User: A phenylalanine sits midway along a strand of this target, Hcp, a type VI secretion system secreted protein from Lonsdalea. How does a 78-residue minibinder meet it?

The target sequence is: MSNMIYLKLTGKKQGLISSGCSNMNSTGKRFHLSHDNEICVYKLINTLSRDDYDPFRHVDIIKPIDKSTPLLANALNEKERLTCEFFFFRTVEYGRKELYFKFILQNAFLTDIRFIYPNSLLNIDCNPHESISFAYSSAIFEHVKGQTRSLLTGNESVQQSDYI

The starting binder is: MSKKKKSEYIVTLRPKSGDVSEEEKKKSRKNLLKKLEEFLDAMEEGNQEKMESIMKEMMDEMKKMGFDVELEEVEKEN

A model of the two together, with the target as the first chain:
Amino acid sequence: MSNMIYLKLTGKKQGLISSGCSNMNSTGKRFHLSHDNEICVYKLINTLSRDDYDPFRHVDIIKPIDKSTPLLANALNEKERLTCEFFFFRTVEYGRKELYFKFILQNAFLTDIRFIYPNSLLNIDCNPHESISFAYSSAIFEHVKGQTRSLLTGNESVQQSDYI
Amino acid sequence: MSKKKKSEYIVTLRPKSGDVSEEEKKKSRKNLLKKLEEFLDAMEEGNQEKMESIMKEMMDEMKKMGFDVELEEVEKEN
């Protein structure tokens, strides 16, 4: 229970795709935390390559199956432009949660959606979940406690269409 | 549980072609949301048959949206 990641996902066509995704998700009571419109993220892998031959960067996430699923399918099909805001929390003293890192993708789009579920409900080690992949051209990394910010942009050969 | 091998189903969505009407998209999103809620209820109840039936229905809805939908079963290590 050390780290939690939440995603606020906004599409240029559909608006707030993460709307209502964490309502009643963990405790049935959401009044104390304002994550109601954010997707819970179990795992995030950001792949940054030092190889300048491949201009593409991507993020893969693991999330629960939730209300965003139909909207994500539509966004994949439409190549909808997305803004992805990842908020990283850590548990500190007395069980409080503290935002310590932000990771923001700009002009992103979905490249892959997979649903994973067990062949038998007797398999208690596997809860149903989704694997979602995003491609992006620019990102903002912000370490909130250190007040450090950096901007990562895509390869220059692709960049002329990235900021619309 | 007669066997030690566990497996997972993986359903992959691949966009096929993109001429689905706005009306069909709206209907499909509504249907998928409804089926997703039923799927999660079946999981919570421990109802294996219902879970599998609802997933097939969700896959059918996604095919109507214009996706190629791939299903594979992957064995897990013990």

Reply: The binder's first strand pairs with that strand, backbone to backbone, placing its Val11 and Leu13 against the target's Phe115. Its helices cover the neighbouring target helix and loops. All structures and binding effects here are computed, reflecting a model's judgement of the interface rather than measurement.

User: What happens with leucine in place of Lys25 and alanine in place of Met62, one in each binder helix?

Reply: The modelled interface deteriorates sharply. Lys25 loses its salt bridge to target Glu78, with leucine only grazing Asn77, and alanine gives up the contact Met62 makes with target Phe115. Either loss could matter. The starting design remains the incumbent, the best so far.

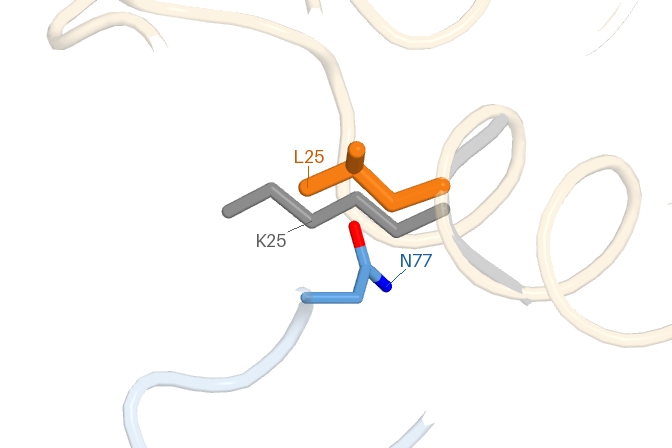
Leucine in place of Lys25 near target Asn77, with the old binder laid onto the new pose, the old side chain gray, the new one orange and target residues blue. These views use one predicted model apiece and draw its polar contacts as dashes; the discussion ignores those that don't recur across predictions.

User: And isoleucine in place of Met51, in the second helix?

Reply: That design ranks lower and is dropped. Methionine lies against target Tyr117 and Leu121, whereas isoleucine makes no consistent contact. The shorter, branched side chain probably lacks the reach.

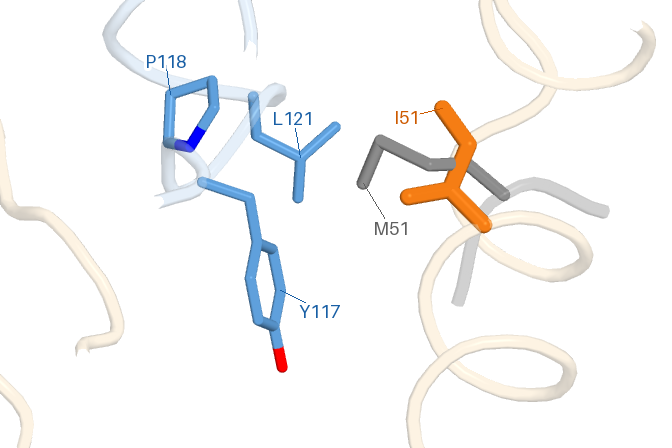
Isoleucine in place of Met51, with target Tyr117, Pro118 and Leu121.

User: What about threonine in place of Ser7, on the first strand, with histidine in place of Leu36, on the first helix?

Reply: The pair is predicted to impair binding, so the incumbent stays. Threonine preserves serine's hydrogen bonds to target Asn119. Histidine keeps target Ile65 but trades Thr69 for Pro128. A polar ring in a largely nonpolar spot is the likelier culprit, though neither substitution is tested alone.

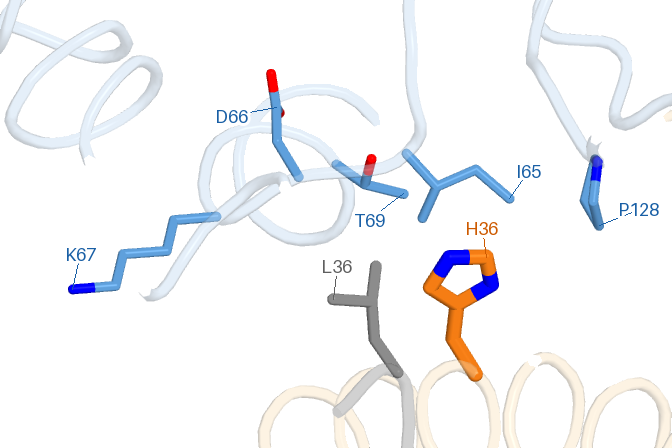
Histidine in place of Leu36, with target Ile65, Thr69 and Pro128.

User: How does serine in place of Lys6 fare, in the loop before the first strand?

Reply: It ranks lower and is set aside. Lysine rests against target Asn123 and forms a salt bridge with Asp125, while serine merely brushes Ser120. Nearby, binder Gln48 and Met51 lose contacts with target Leu121, so the cost may extend beyond the substituted residue.

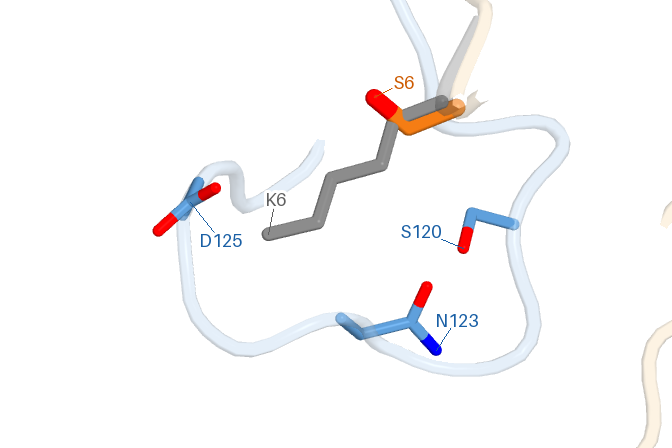
Serine in place of Lys6, with target Ser120, Asn123 and Asp125.

User: Within the first strand, what of phenylalanine in place of Glu8 and isoleucine in place of Tyr9?

Reply: The design ranks far below the incumbent. Phenylalanine adds target Tyr117 and Pro118 to glutamate's contacts with Ile116 and Cys126. Isoleucine retains the backbone hydrogen bond to target Tyr117 but loses tyrosine's side-chain packing there. Losing that aromatic pairing may outweigh the new contacts, although the substitutions cannot be judged separately.

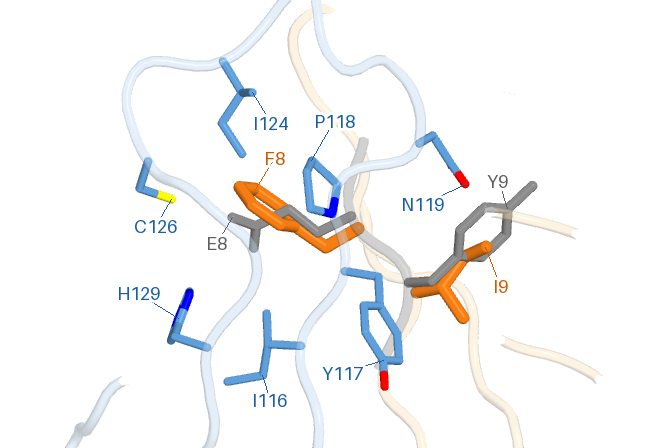
Phenylalanine in place of Glu8 and isoleucine in place of Tyr9, with target Ile116, Tyr117, Pro118, Asn119 and Cys126.

User: What comes of glutamine in place of Leu33, in the first helix, and isoleucine in place of Gly46, between the helices?

Reply: The modelled interface improves, and this becomes the incumbent. Gly46 hardly reaches target Leu121, but isoleucine nestles against both Leu121 and Leu122. Glutamine gives up leucine's packing against target Lys67 and only skims Pro70. The added hydrophobic contact is a plausible source of the gain, but the result belongs to the pair.

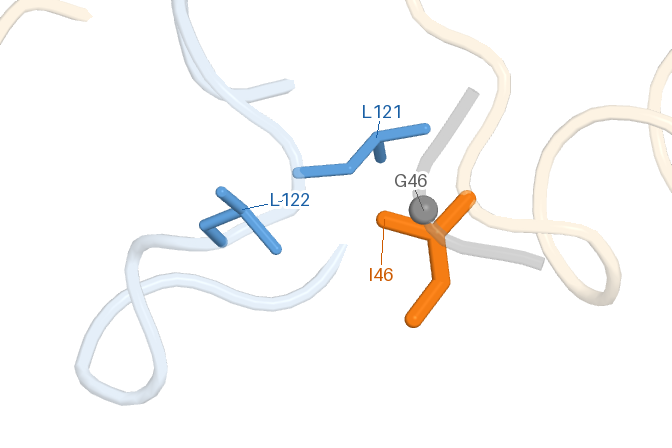
Isoleucine in place of Gly46, with target Leu121 and Leu122.

User: And leucine in place of Phe67, in the loop after the second helix?

Reply: This is predicted to improve binding and is carried forward. Both side chains touch target Ala73, Leu76 and Asn77, so the local contacts do not explain the gain. Leucine may let the binder settle differently: its Arg14 gains a salt bridge to target Asp112, its Gln48 a hydrogen bond to the Pro118 backbone, and its Met55 a contact with Phe115.

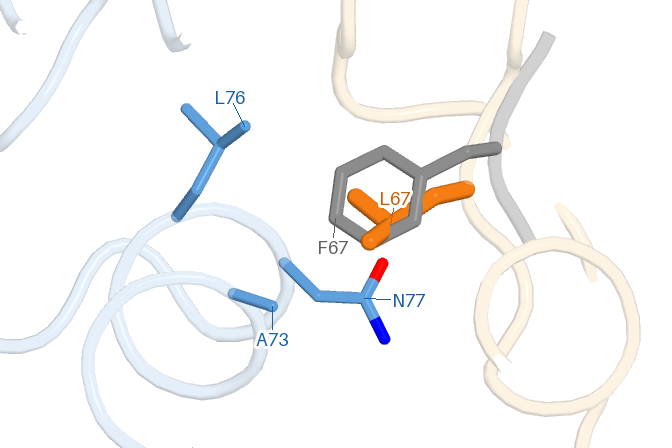
Leucine in place of Phe67, with target Ala73, Leu76 and Asn77.

User: What does tyrosine in place of Leu13 do, on the first strand?

Reply: The design ranks lower, leaving the incumbent unchanged. Tyrosine keeps the backbone hydrogen bond and packing with target Ile113, but touches Ala73 instead of Phe115. Binder Val11 also loses Phe115, while helix residues pick it up. The larger ring seems to rearrange the packing around that phenylalanine.

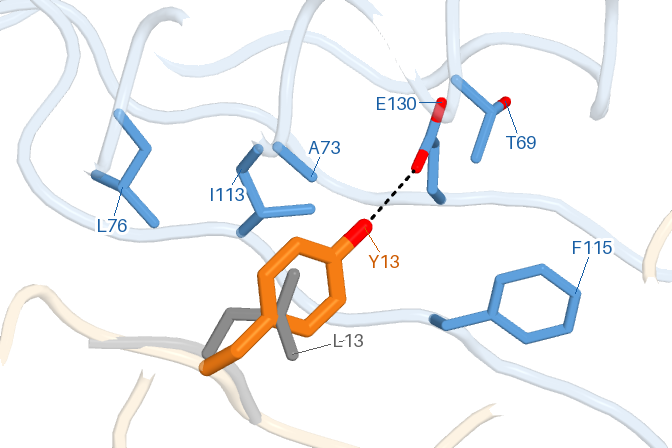
Tyrosine in place of Leu13, with target Ala73, Ile113 and Phe115.

User: How about leucine in place of Met55, in the second helix?

Reply: The modelled interface deteriorates, and methionine stays. It spans target Phe115 and Tyr117, whereas leucine reaches only Tyr117. As at binder position 51, a long, flexible side chain appears to suit these rings better than a branched one.

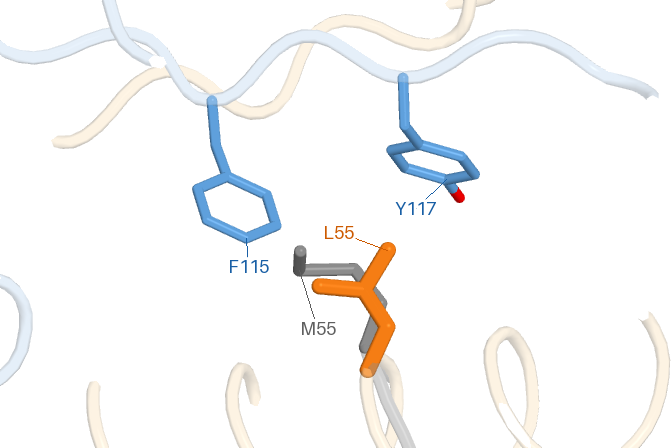
Leucine in place of Met55, with target Phe115 and Tyr117.

User: And leucine in place of Gly66, just beyond that helix?

Reply: It is predicted to impair binding and is not kept. Glycine has only a marginal contact with target Asn77, and the leucine variant gains a backbone hydrogen bond to it. However, binder Met55 loses target Phe115, and binder Gln48 loses its bond to Pro118. Perhaps this turn needs glycine's backbone freedom to position the helix.

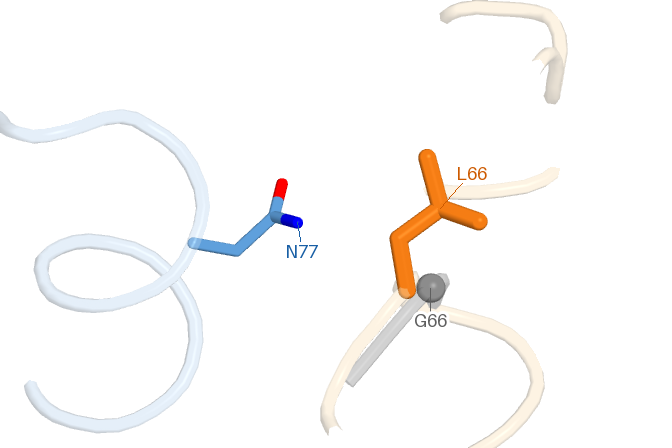
Leucine in place of Gly66, with target Asn77.

User: What about lysine in place of Glu22, early in the first helix?

Reply: The ranking is essentially unchanged, so the incumbent stands. Glu22 sits near the like-charged target Glu78. Lysine removes that pairing but finds no lasting partner, suggesting that the repulsion costs little.

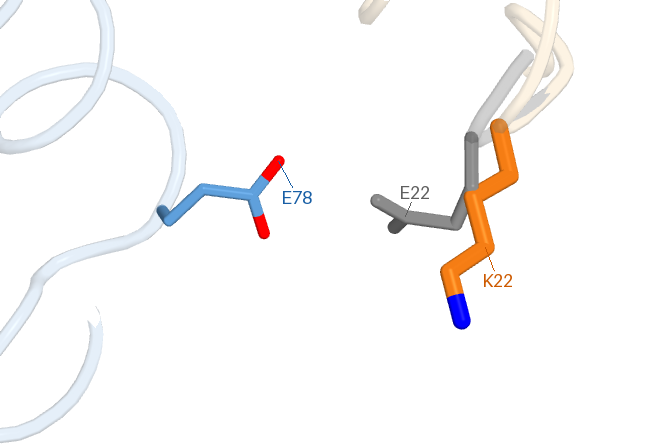
Lysine in place of Glu22, with target Glu78.

User: And lysine in place of Leu36, further along that helix?

Reply: The modelled interface deteriorates badly, and the substitution is discarded. In the incumbent, leucine lies against target Lys67, Thr69 and Pro70. Lysine shifts to Ile65 and Asp66 without forming a salt bridge, and binder Ile46 loses target Leu122. Partly burying an unpaired charge is probably costly, and the histidine design also fits a nonpolar preference here.

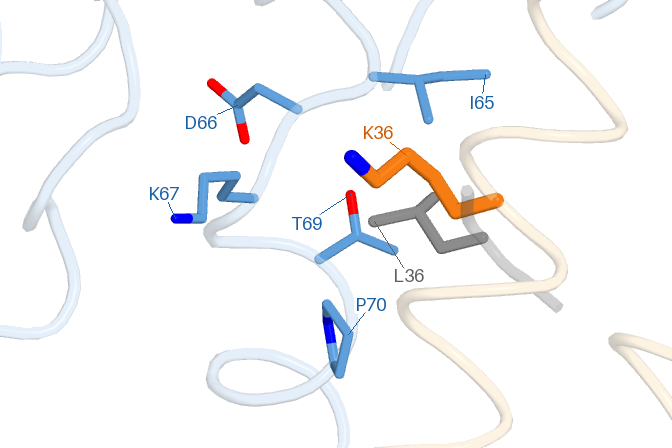
Lysine in place of Leu36, with target Ile65, Asp66, Lys67, Thr69 and Pro70.

User: How does valine in place of Leu13 compare?

Reply: It ranks higher and becomes the incumbent. Valine keeps the backbone hydrogen bond to target Ile113 and the packing with Ile113 and Phe115, and adds Leu76. Valine favors strands, and together with the tyrosine result this suggests a snug space suited to a compact side chain. The gain comes despite binder Arg14 losing its salt bridge to target Asp112.

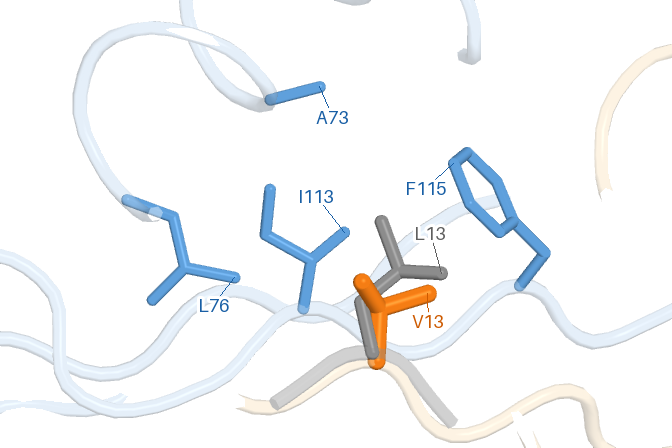
Valine in place of Leu13, with target Leu76, Ile113 and Phe115.

User: What happens with glutamate in place of Lys6?

Reply: Predicted binding holds about level, and lysine is retained. The salt bridge to target Asp125 disappears, and glutamate only brushes Asn119 and Asn123. That bridge therefore looks dispensable, and its loss alone is unlikely to explain the serine result.

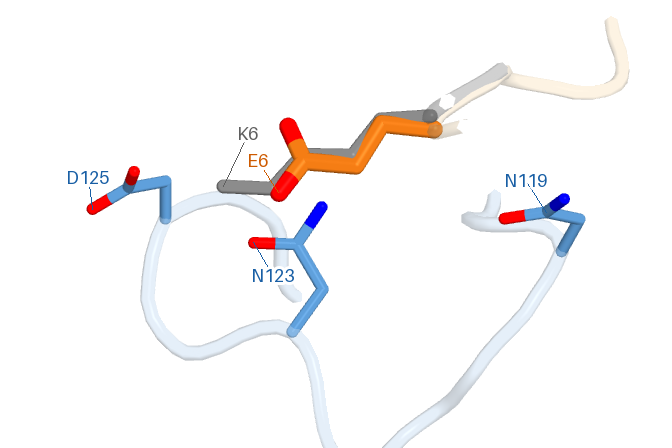
Glutamate in place of Lys6, with target Asn119, Asn123 and Asp125.

User: And alanine in place of Lys6 with valine in place of Gln48, in the second helix?

Reply: This design ranks below the incumbent. Alanine touches target Ile124 instead of Asn123 and Asp125. Gln48 hydrogen-bonds to the target backbone at Pro118, Asn119 and Leu121, which valine's side chain cannot do, and only the Ser120 contact survives. Those bonds may matter, but since serine at binder position 6 also ranks lower, alanine could share the blame.

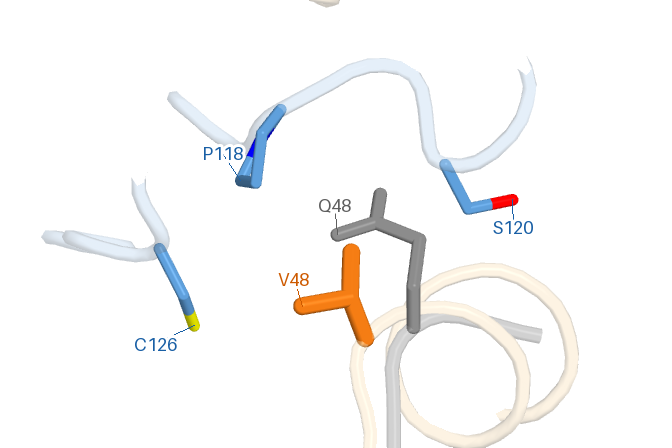
Valine in place of Gln48, with the old binder laid onto the new pose and target Pro118, Ser120 and Cys126 shown.

User: What of phenylalanine in place of Ala42, late in the first helix?

Reply: It is predicted to impair binding severely and is dropped. Alanine lightly touches target Leu121, while phenylalanine makes no persistent target contact, and binder Leu40 loses target Ile65. The contacts do not explain so large a fall; the ring may disturb the binder's own helix packing.

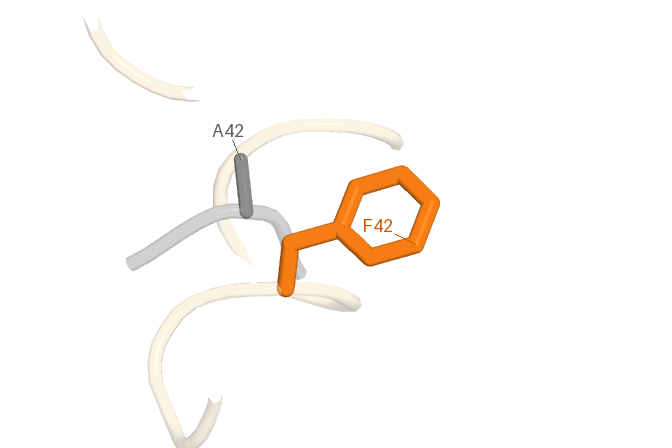
Phenylalanine in place of Ala42, with no target residue close enough to be drawn.

User: Which design is best overall?

Reply: The one with valine in place of Leu13, glutamine in place of Leu33, isoleucine in place of Gly46 and leucine in place of Phe67. It ranks far above the start, and its interface is predicted with confidence.

Its sequence is: MSKKKKSEYIVTVRPKSGDVSEEEKKKSRKNLQKKLEEFLDAMEEINQEKMESIMKEMMDEMKKMGLDVELEEVEKEN

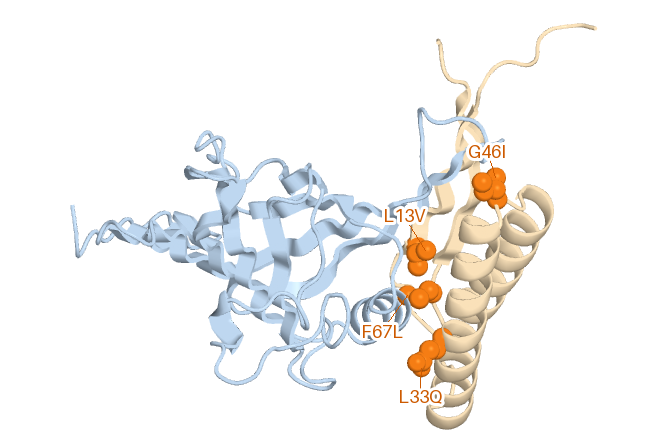
The whole final complex, with the target pale blue, the binder pale orange and the side chains that differ from the start as orange spheres.

User: So what does this target want from a binder?

Reply: The predictions favor a strand whose positions 7, 9, 11 and 13 pair with the target backbone at Asn119, Tyr117, Phe115 and Ile113. Around it, they favor compact Val13 beside target Phe115, flexible Met51 and Met55 against target Tyr117, nonpolar Leu36 by target Thr69 and Pro70, and Leu67 against the target helix.

Evidence from paired substitutions is less certain, but supports binder Tyr9 against target Tyr117, Ile46 by Leu121, Gln48 bonding to the loop backbone, and keeping Lys25 and Met62.

The predictions argue against large rings at binder positions 13 and 42, lysine at 36, branched replacements for Met51 or Met55, leucine at 66 and serine at 6. Reversing the charge at binder position 6 or 22 changes little, so the modelled gains seem to come mainly from well-fitted hydrophobic side chains around the paired strands.